Scientist: The starting design is a nanobody against the protein required for attachment to host cells, from Rehaibacterium terrae.

Target: MKRTWILVANRTHARLFMGCEGDDAVAELDAFVNPGAAQMPCPRHAPGTVHPQTEARFARRFALMLDAVLDQGRVERRYDRLLLAAPTPFLDVLRDSLSTPVRRKLVGECDSDLITLTPPEIAARLCPRLKAIA

Nanobody: QVQLVESGGGLVQPGGRLRLSCAASGFPHIGGTMQWYRQSPGTERELVAAIRIFSGTTDYGDSVKGRFTISRDNAKTTVYLEMNSLKPEDTATYYCSAKRVFGNYWGRGTQVTVSS

Predicted complex (target, then binder):
């Protein structure tokens, strides 16, 4: 059975799972916090504190860190297929930050912020998509 | 290179309390499952407490249940072990460990001594 990594992320957090490999179940492997997230004020509730370019830089840096994790997993042959779930615009940043070898493992995307879902809820939402890819 | 740094150990009287801290350096995220282990000379390391960083789900060794509490800060960058009602048998080197996708990471340890 091919191993599938599932990265669920937004600008501030990411969760890494393995699963959807014949059953509709996932196991959480790791979780990540954007190091800039603790220092970014909420723009809607703290006017004039953070420029949009600063937020974009933190998001891109986080995406590059996630690519490094995914690339290490690829080099160590820990997965064969990759699924991303993240809300736009961060999904676009994340996809564009993937190195070519990692991007070649990408078999699907979900444009949703699933960060708060439980593992069974994530499996229910994402595992059917992997079966449809055949 | 990821390094875990423990702090907060020391000498305390029986019945006392201490709070241990564990922070990651080098790689700025702590994630996955964080654990506290302890080891006395001549013994094997024993699991004291564990926390899944994102969910906050905890687990404890039988000898410390009800006395020790593992937690993490809101930013999920530091993990704590609150130790209450300390006993002489809690004397050990306490190690922080991170169970991450690519392997387990260990700190250098901090000494806790419970004695009069």
């Amino acid at each position: 059975m091919k191993r599938t990594w599932i990265l669920v992320a937004n600008r501030t957090h990411a969760r890494l799972f393995m699963g959807c490999e014949g059953d509709d179940a996932v196991a959480e492997l790791d979780a990540f916090v954007n190091p800039g997230a603790a220092q970014m004020p909420c723009p809607r509730h703290a006017p004039g504190t953070v420029h949009p370019q600063t937020e974009a830089r933190f998001a891109r840096r986080f995406a590059l860190m996630l690519d490094a994790v995914l690339d290490q997993g690829r080099v160590e042959r820990r997965y064969d297929r990759l699924l991303l779930a993240a809300p736009t615009p961060f999904l676009d940043v994340l996809r564009d930050s993937l190195s070519t070898p990692v991007r070649r493992k990408l078999v699907g995307e979900c444009d949703s912020d699933l960060i708060t879902l439980t593992p069974p809820e994530i499996a229910a939402r994402l595992c059917p998509r992997l079966k449809a890819i055949a | 290179q990821v390094q875990l740094v423990e702090s907060g150990g020391g000498l305390v009287q029986p019945g006392g309390r201490l709070r241990l801290s564990c922070a990651a350096s080098g790689f700025p995220h702590i994630g996955g499952t964080m654990q506290w282990y302890r080891q006395s000379p001549g013994t094997e390391r024993e699991l004291v407490a564990a926390i899944r960083i994102f969910s906050g789900t905890t687990d404890y060794g039988d000898s410390v249940k009800g006395r020790f509490t593992i937690s993490r800060d809101n930013a999920k960058t530091t993990v704590y072990l609150e130790m209450n009602s300390l006993k002489p048998e809690d004397t050990a080197t306490y190690y922080c460990s991170a169970k991450r996708v690519f392997g387990n990471y260990w700190g250098r340890g901090t000494q806790v001594t419970v004695s009069s």

Numbering each chain sequentially, how does it sit?

Colleague: All structures and outcomes here come from modelling, with no experimental test. In CDR1, Phe27 lies against target Phe32, and Pro28 against target Pro35 and Met65. Phe54 in CDR2 rests on target His13, Arg15 and Ile115. In CDR3, Arg100 and Val101 meet the target strand around Asp30, while Phe102 reaches a neighbouring helix.

Scientist: Round one is P28F+F102W. Besides Pro28, this replaces Phe102, which contacts target Trp5, Val69, Gln72, Gly73, Glu76 and Arg78. What happens?

Colleague: A large predicted loss, so the start remains the working design. No reliable pose emerges, leaving the cause unclear.

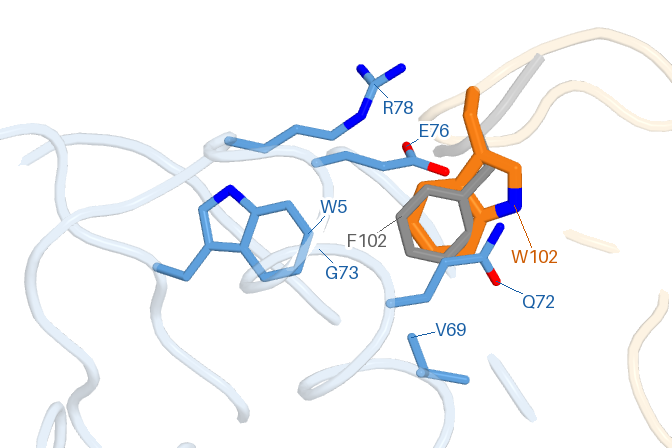
F102W beside target Trp5, Val69 and Arg78, with the old side chain gray, the new orange and target residues blue. The close-ups each come from a single predicted structure, whose polar contacts are dashed; a bond that most other predictions lack is treated as absent in the text.

Scientist: And P28F+V101I? Val101 touches target Trp5, Leu16, Leu29 and Asp30.

Colleague: That is predicted to be neutral and is not kept. Phe28 finds no lasting contact. Ile101 loses target Leu16 but retains backbone hydrogen bonds to target Asp30 and Arg78.

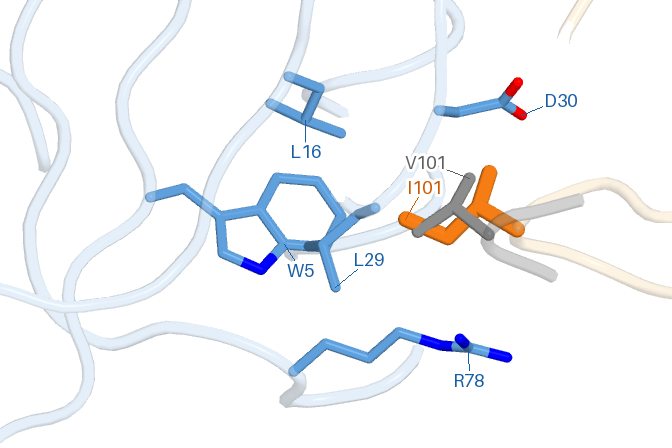
V101I among target Trp5, Leu16, Leu29 and Asp30.

Scientist: What about F54Y+R100V? Phe54 covers the target's His13 patch, and Arg100 forms a salt bridge with target Asp30.

Colleague: Computed binding goes down, and the pair is dropped. Tyr54 touches target Arg15 and Ala31 but leaves His13 and Ile115. Valine cannot form the salt bridge, and CDR1 rearranges its hydrogen bonds, so several causes are possible.

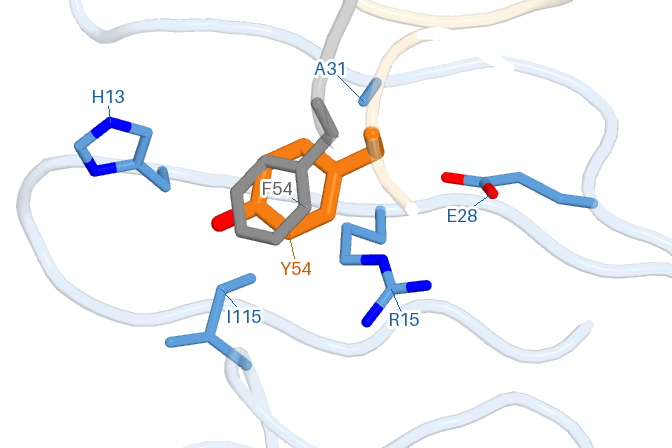
F54Y near target His13, Arg15, Ala31 and Ile115.

Scientist: Next is I30L+S55E. Ile30 grazes target Ala31, and Ser55 has no consistent partner.

Colleague: A predicted gain, making this the working design. Glu55 forms a salt bridge with target Arg15, plausibly outweighing repulsion from target Glu28. Leu30 still only grazes the target, and Pro28 leaves target Pro35.

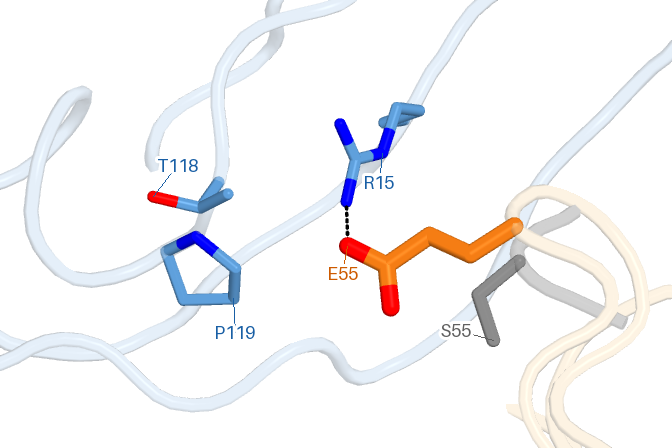
S55E near target Arg15, Thr118 and Pro119.

Scientist: F54P+F102L replaces the rings on the target's His13 patch and helix. How does it fare?

Colleague: It is predicted to be strongly deleterious and is discarded. There is no dependable pose, though losing both aromatic surfaces could explain it.

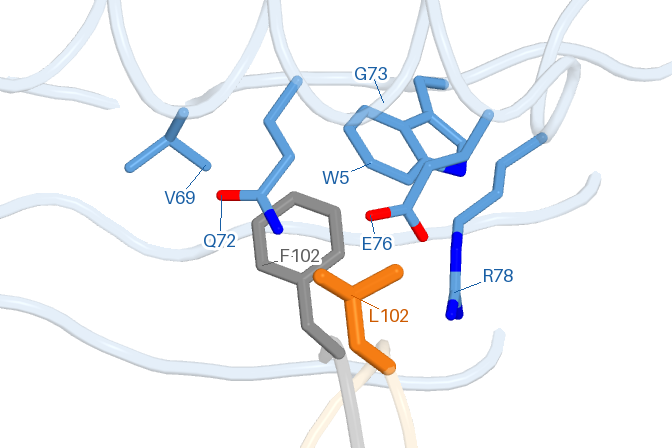
F102L overlaid on the earlier pose, near target Trp5, Val69 and Gln72.

Scientist: Then G32E+E55Y+R100V+F102E? Gly32's backbone bonds to target Asp30, Glu55 and Arg100 hold the salt bridges, and Phe102 covers the helix.

Colleague: Computed binding goes down sharply, so nothing carries forward. The model cannot place the binder convincingly. Both bridging residues are gone, and the new glutamates may be repelled by target Asp30 and Glu76.

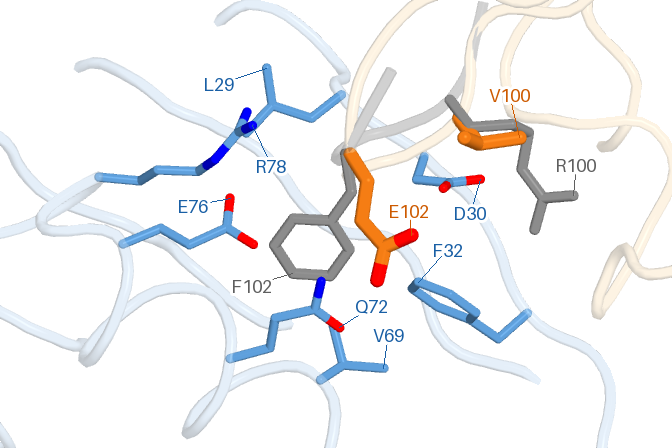
F102E and R100V overlaid on the earlier pose, near target Asp30, Glu76 and Arg78.

Scientist: F54Y+F102L revisits the rings facing target His13 and the helix. What comes of it?

Colleague: A large predicted loss, also discarded. Tyr54 keeps the old contacts and hydrogen-bonds to the backbone of target Ile115. Leu102 reaches only target Val69 and Gln72, which suggests leucine is too small for this surface.

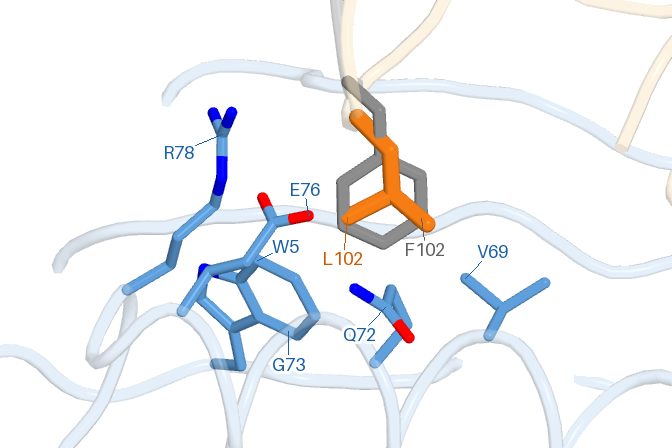
F102L beside target Val69, Gln72, Glu76 and Arg78.

Scientist: And F54E+F102Y, at those same two patches?

Colleague: The pair is predicted to be severely deleterious and is set aside. Without a trustworthy pose, the effects of the new charge and the new hydroxyl cannot be separated.

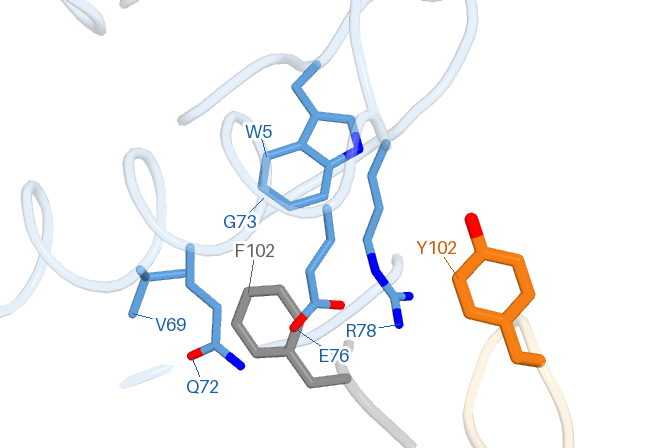
F102Y overlaid on the earlier pose, near target Trp5, Val69 and Glu76.

Scientist: Round nine is P28F+G32F+R100T+F102W. Pro28 now has no stable contact, Gly32 and Arg100 engage target Asp30, and Phe102 lies on the helix. The result?

Colleague: Computed binding goes up, and this becomes the working design. Phe28 nestles among target Phe32, Pro35, Phe62, Met65, Leu66 and Val69, a hydrophobic pocket suited to an aromatic ring, and pairs backbones with target Val33. The binder's Phe32 lies along target Glu28, Leu29 and Asp30. His29 hydrogen-bonds to target Asp30, and Gly31 pairs backbones with target Ala31. Trp102 covers the helix, Thr100 makes little contact, and both salt bridges disappear.

Phe28 and Trp102 were also in round one, so context matters. The accompanying changes may let CDR1 settle along the strand, but no single substitution can take the credit.

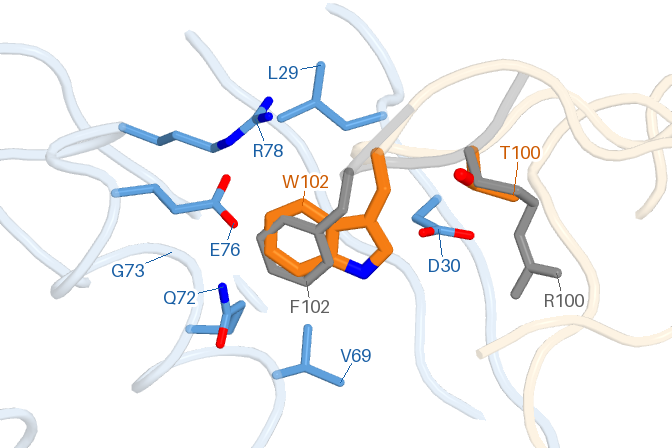
F102W and R100T near target Asp30, Val69, Gln72 and Arg78.

Scientist: What of T33G+V101I? Thr33 has no regular target contact, while Val101 sits by target Trp5 and Leu16.

Colleague: A predicted loss, so neither stays. Gly33 makes no steady contact either. Ile101 trades packing on target Leu16 for Arg78, and Trp102 loses target Gly73, Glu76 and Arg78. Isoleucine may nudge its neighbour, or glycine may loosen CDR1.

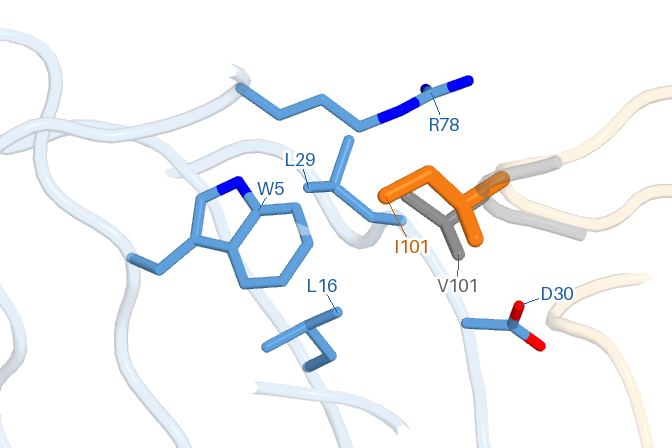
V101I among target Trp5, Leu16, Asp30 and Arg78.

Scientist: Now L30I+F32R. Leu30 rests on target Ala31, Phe32 and Val33, and the binder's Phe32 on target Glu28, Leu29 and Asp30. Which way does it go?

Colleague: It is predicted to be beneficial and becomes the working design. Both positions keep their partners, so contacts alone do not explain it. Arginine may complement the acidic target Glu28 and Asp30, although no salt bridge appears, and Ile30 could also contribute.

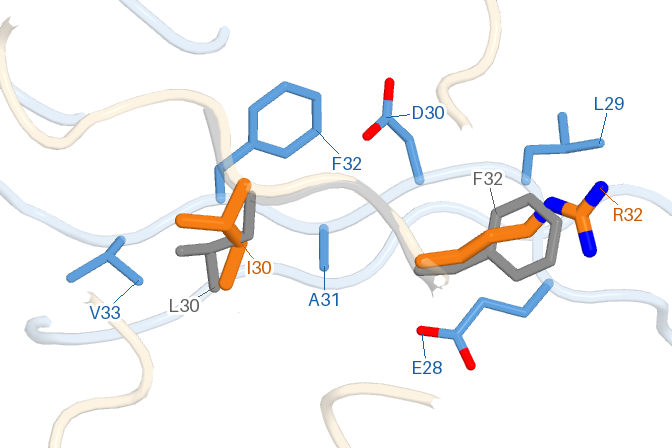
F32R and L30I along the target strand from Glu28 to Val33.

Scientist: How about F27R+V101I? Phe27 now just brushes target Val33, Pro35 and Gln39, and Val101 remains by target Trp5 and Leu16.

Colleague: Computed binding goes down, and the working design stands. Arg27 remains peripheral. Ile101 keeps its packing but loses backbone pairing with target Leu29, and Trp102 leaves target Gly73. Either substitution could be responsible.

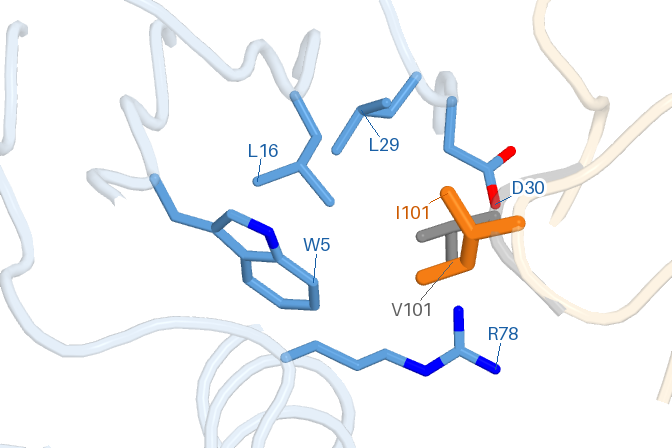
V101I beside target Trp5, Leu16, Leu29 and Arg78.

Scientist: Then T100S+W102L? Thr100 skims target Leu29 and Asp30, while Trp102 spans target Gln72, Gly73, Glu76 and Arg78.

Colleague: The predicted loss is large, and both are dropped. Ser100 hydrogen-bonds to target Asp30, but Leu102 touches only target Gln72. His29 loses target Asp30, and Ile30 its backbone bond to target Ala31. Again, leucine seems too small.

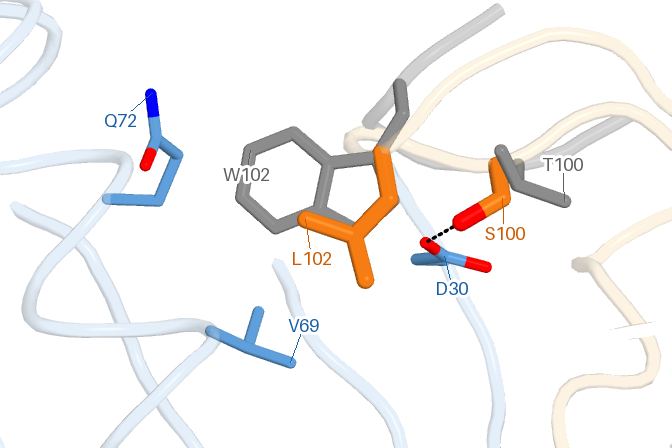
W102L and T100S near target Asp30, Val69 and Gln72, with the old binder overlaid on the new pose.

Scientist: And G26D+F28D+H29W+T100I? Gly26 grazes target Pro35, Phe28 fills the pocket, His29 bonds to target Asp30, and Thr100 lightly touches that residue.

Colleague: The set is predicted to be strongly deleterious and is not adopted. No credible pose results. Burying aspartate in a hydrophobic pocket would be costly, though it is only one suspect.

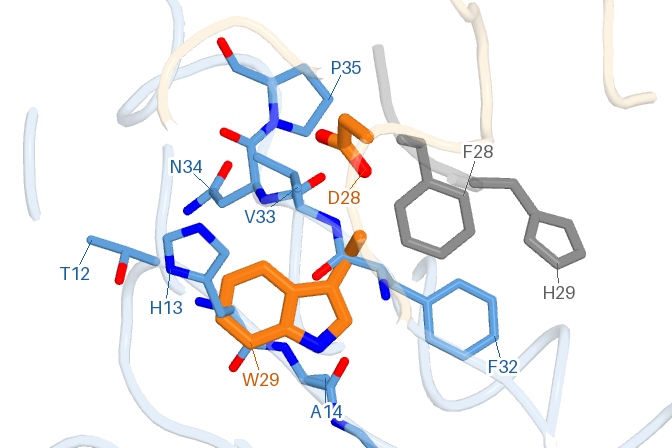
F28D and H29W overlaid on the earlier pose, near target Phe32, Val33 and Pro35.

Scientist: F28S+H29F changes just the pocket residue and the partner of target Asp30. What follows?

Colleague: Computed binding goes down steeply, so it is discarded. The pose is uncertain, but serine would leave the pocket largely empty, and phenylalanine cannot supply histidine's side-chain hydrogen bond.

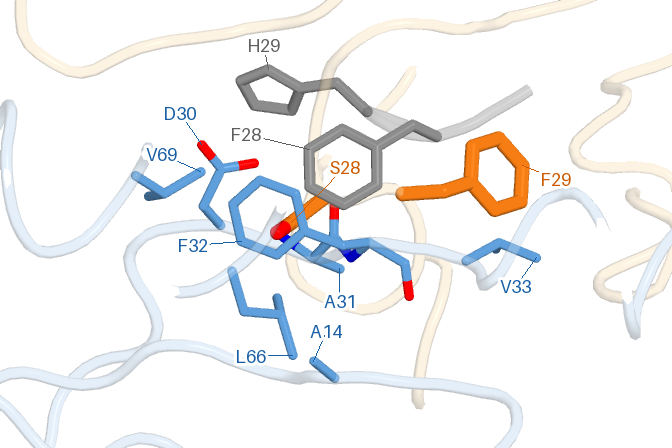
F28S and H29F overlaid on the earlier pose, near target Asp30, Phe32, Leu66 and Val69.

Scientist: What about F27L+R32Y+T100L+V101I? Phe27 is peripheral, and Arg32, Thr100 and Val101 all border target Leu29 and Asp30.

Colleague: A large predicted loss, and none is kept. Leu27 stays marginal, Tyr32 keeps arginine's partners without its charge, and Leu100 leans on target Asp30. Ile101 loses target Leu16 and its bond to target Arg78, while His29 and Trp102 shed some packing. Extra bulk may crowd the strand.

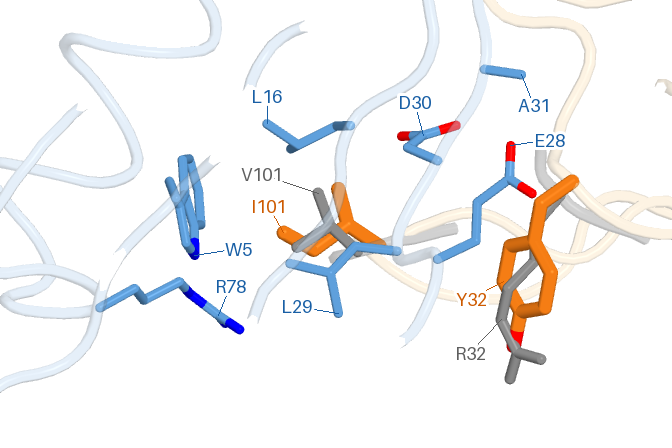
V101I and R32Y near target Leu16, Glu28, Asp30 and Arg78.

Scientist: And H29Y+T100V? His29 contacts target Asp30 and Phe32, with Thr100 just reaching target Leu29 and Asp30.

Colleague: It is predicted to be heavily deleterious and is dropped, with no clear pose. Every replacement of His29 accompanies a large predicted loss, suggesting that its size and polarity fit here, though it is never changed alone.

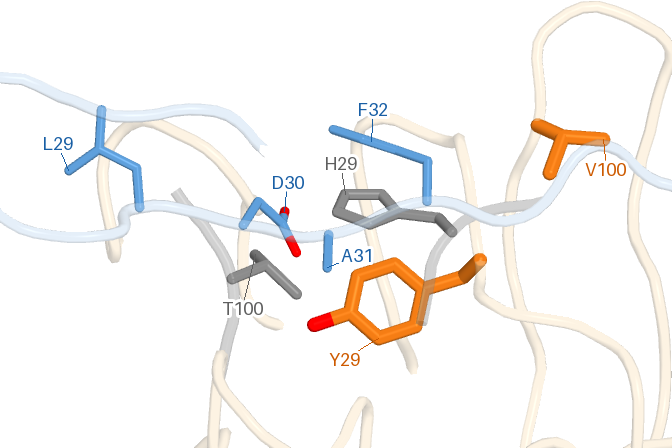
H29Y and T100V near target Leu29, Asp30, Ala31 and Phe32.

Scientist: Which design is best overall?

Colleague: The one from round eleven, carrying P28F+G32R+S55E+R100T+F102W, with Ile30 restored. It has a confidently modelled interface and a large predicted gain over the start.

Final sequence: QVQLVESGGGLVQPGGRLRLSCAASGFFHIGRTMQWYRQSPGTERELVAAIRIFEGTTDYGDSVKGRFTISRDNAKTTVYLEMNSLKPEDTATYYCSAKTVWGNYWGRGTQVTVSS

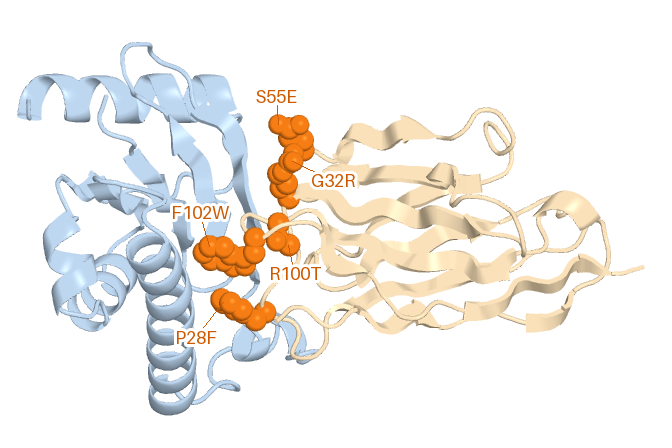
The final complex, with the target pale blue, the binder pale orange and side chains differing from the start as orange spheres.

Scientist: So what does this target want from a binder?

Colleague: The predictions favor a CDR1 that pairs backbones with the strand at target Ala31 and Val33, with aromatic Phe28 in the hydrophobic pocket, His29 bonding to target Asp30, aliphatic Ile30 along the strand and positive Arg32 by its acidic stretch. They also favor Phe54 on the target's His13 patch, compact Val101 by target Trp5 and Leu16, and a broad ring at binder position 102 against the helix. The starting salt bridge is dispensable in this arrangement.

They disfavor small or charged residues at binder position 28, larger rings at 29, and leucine or glutamate at 102, while isoleucine at 101 never accompanies a gain. Because substitutions always come in groups, each preference is an inference that may depend on its neighbours.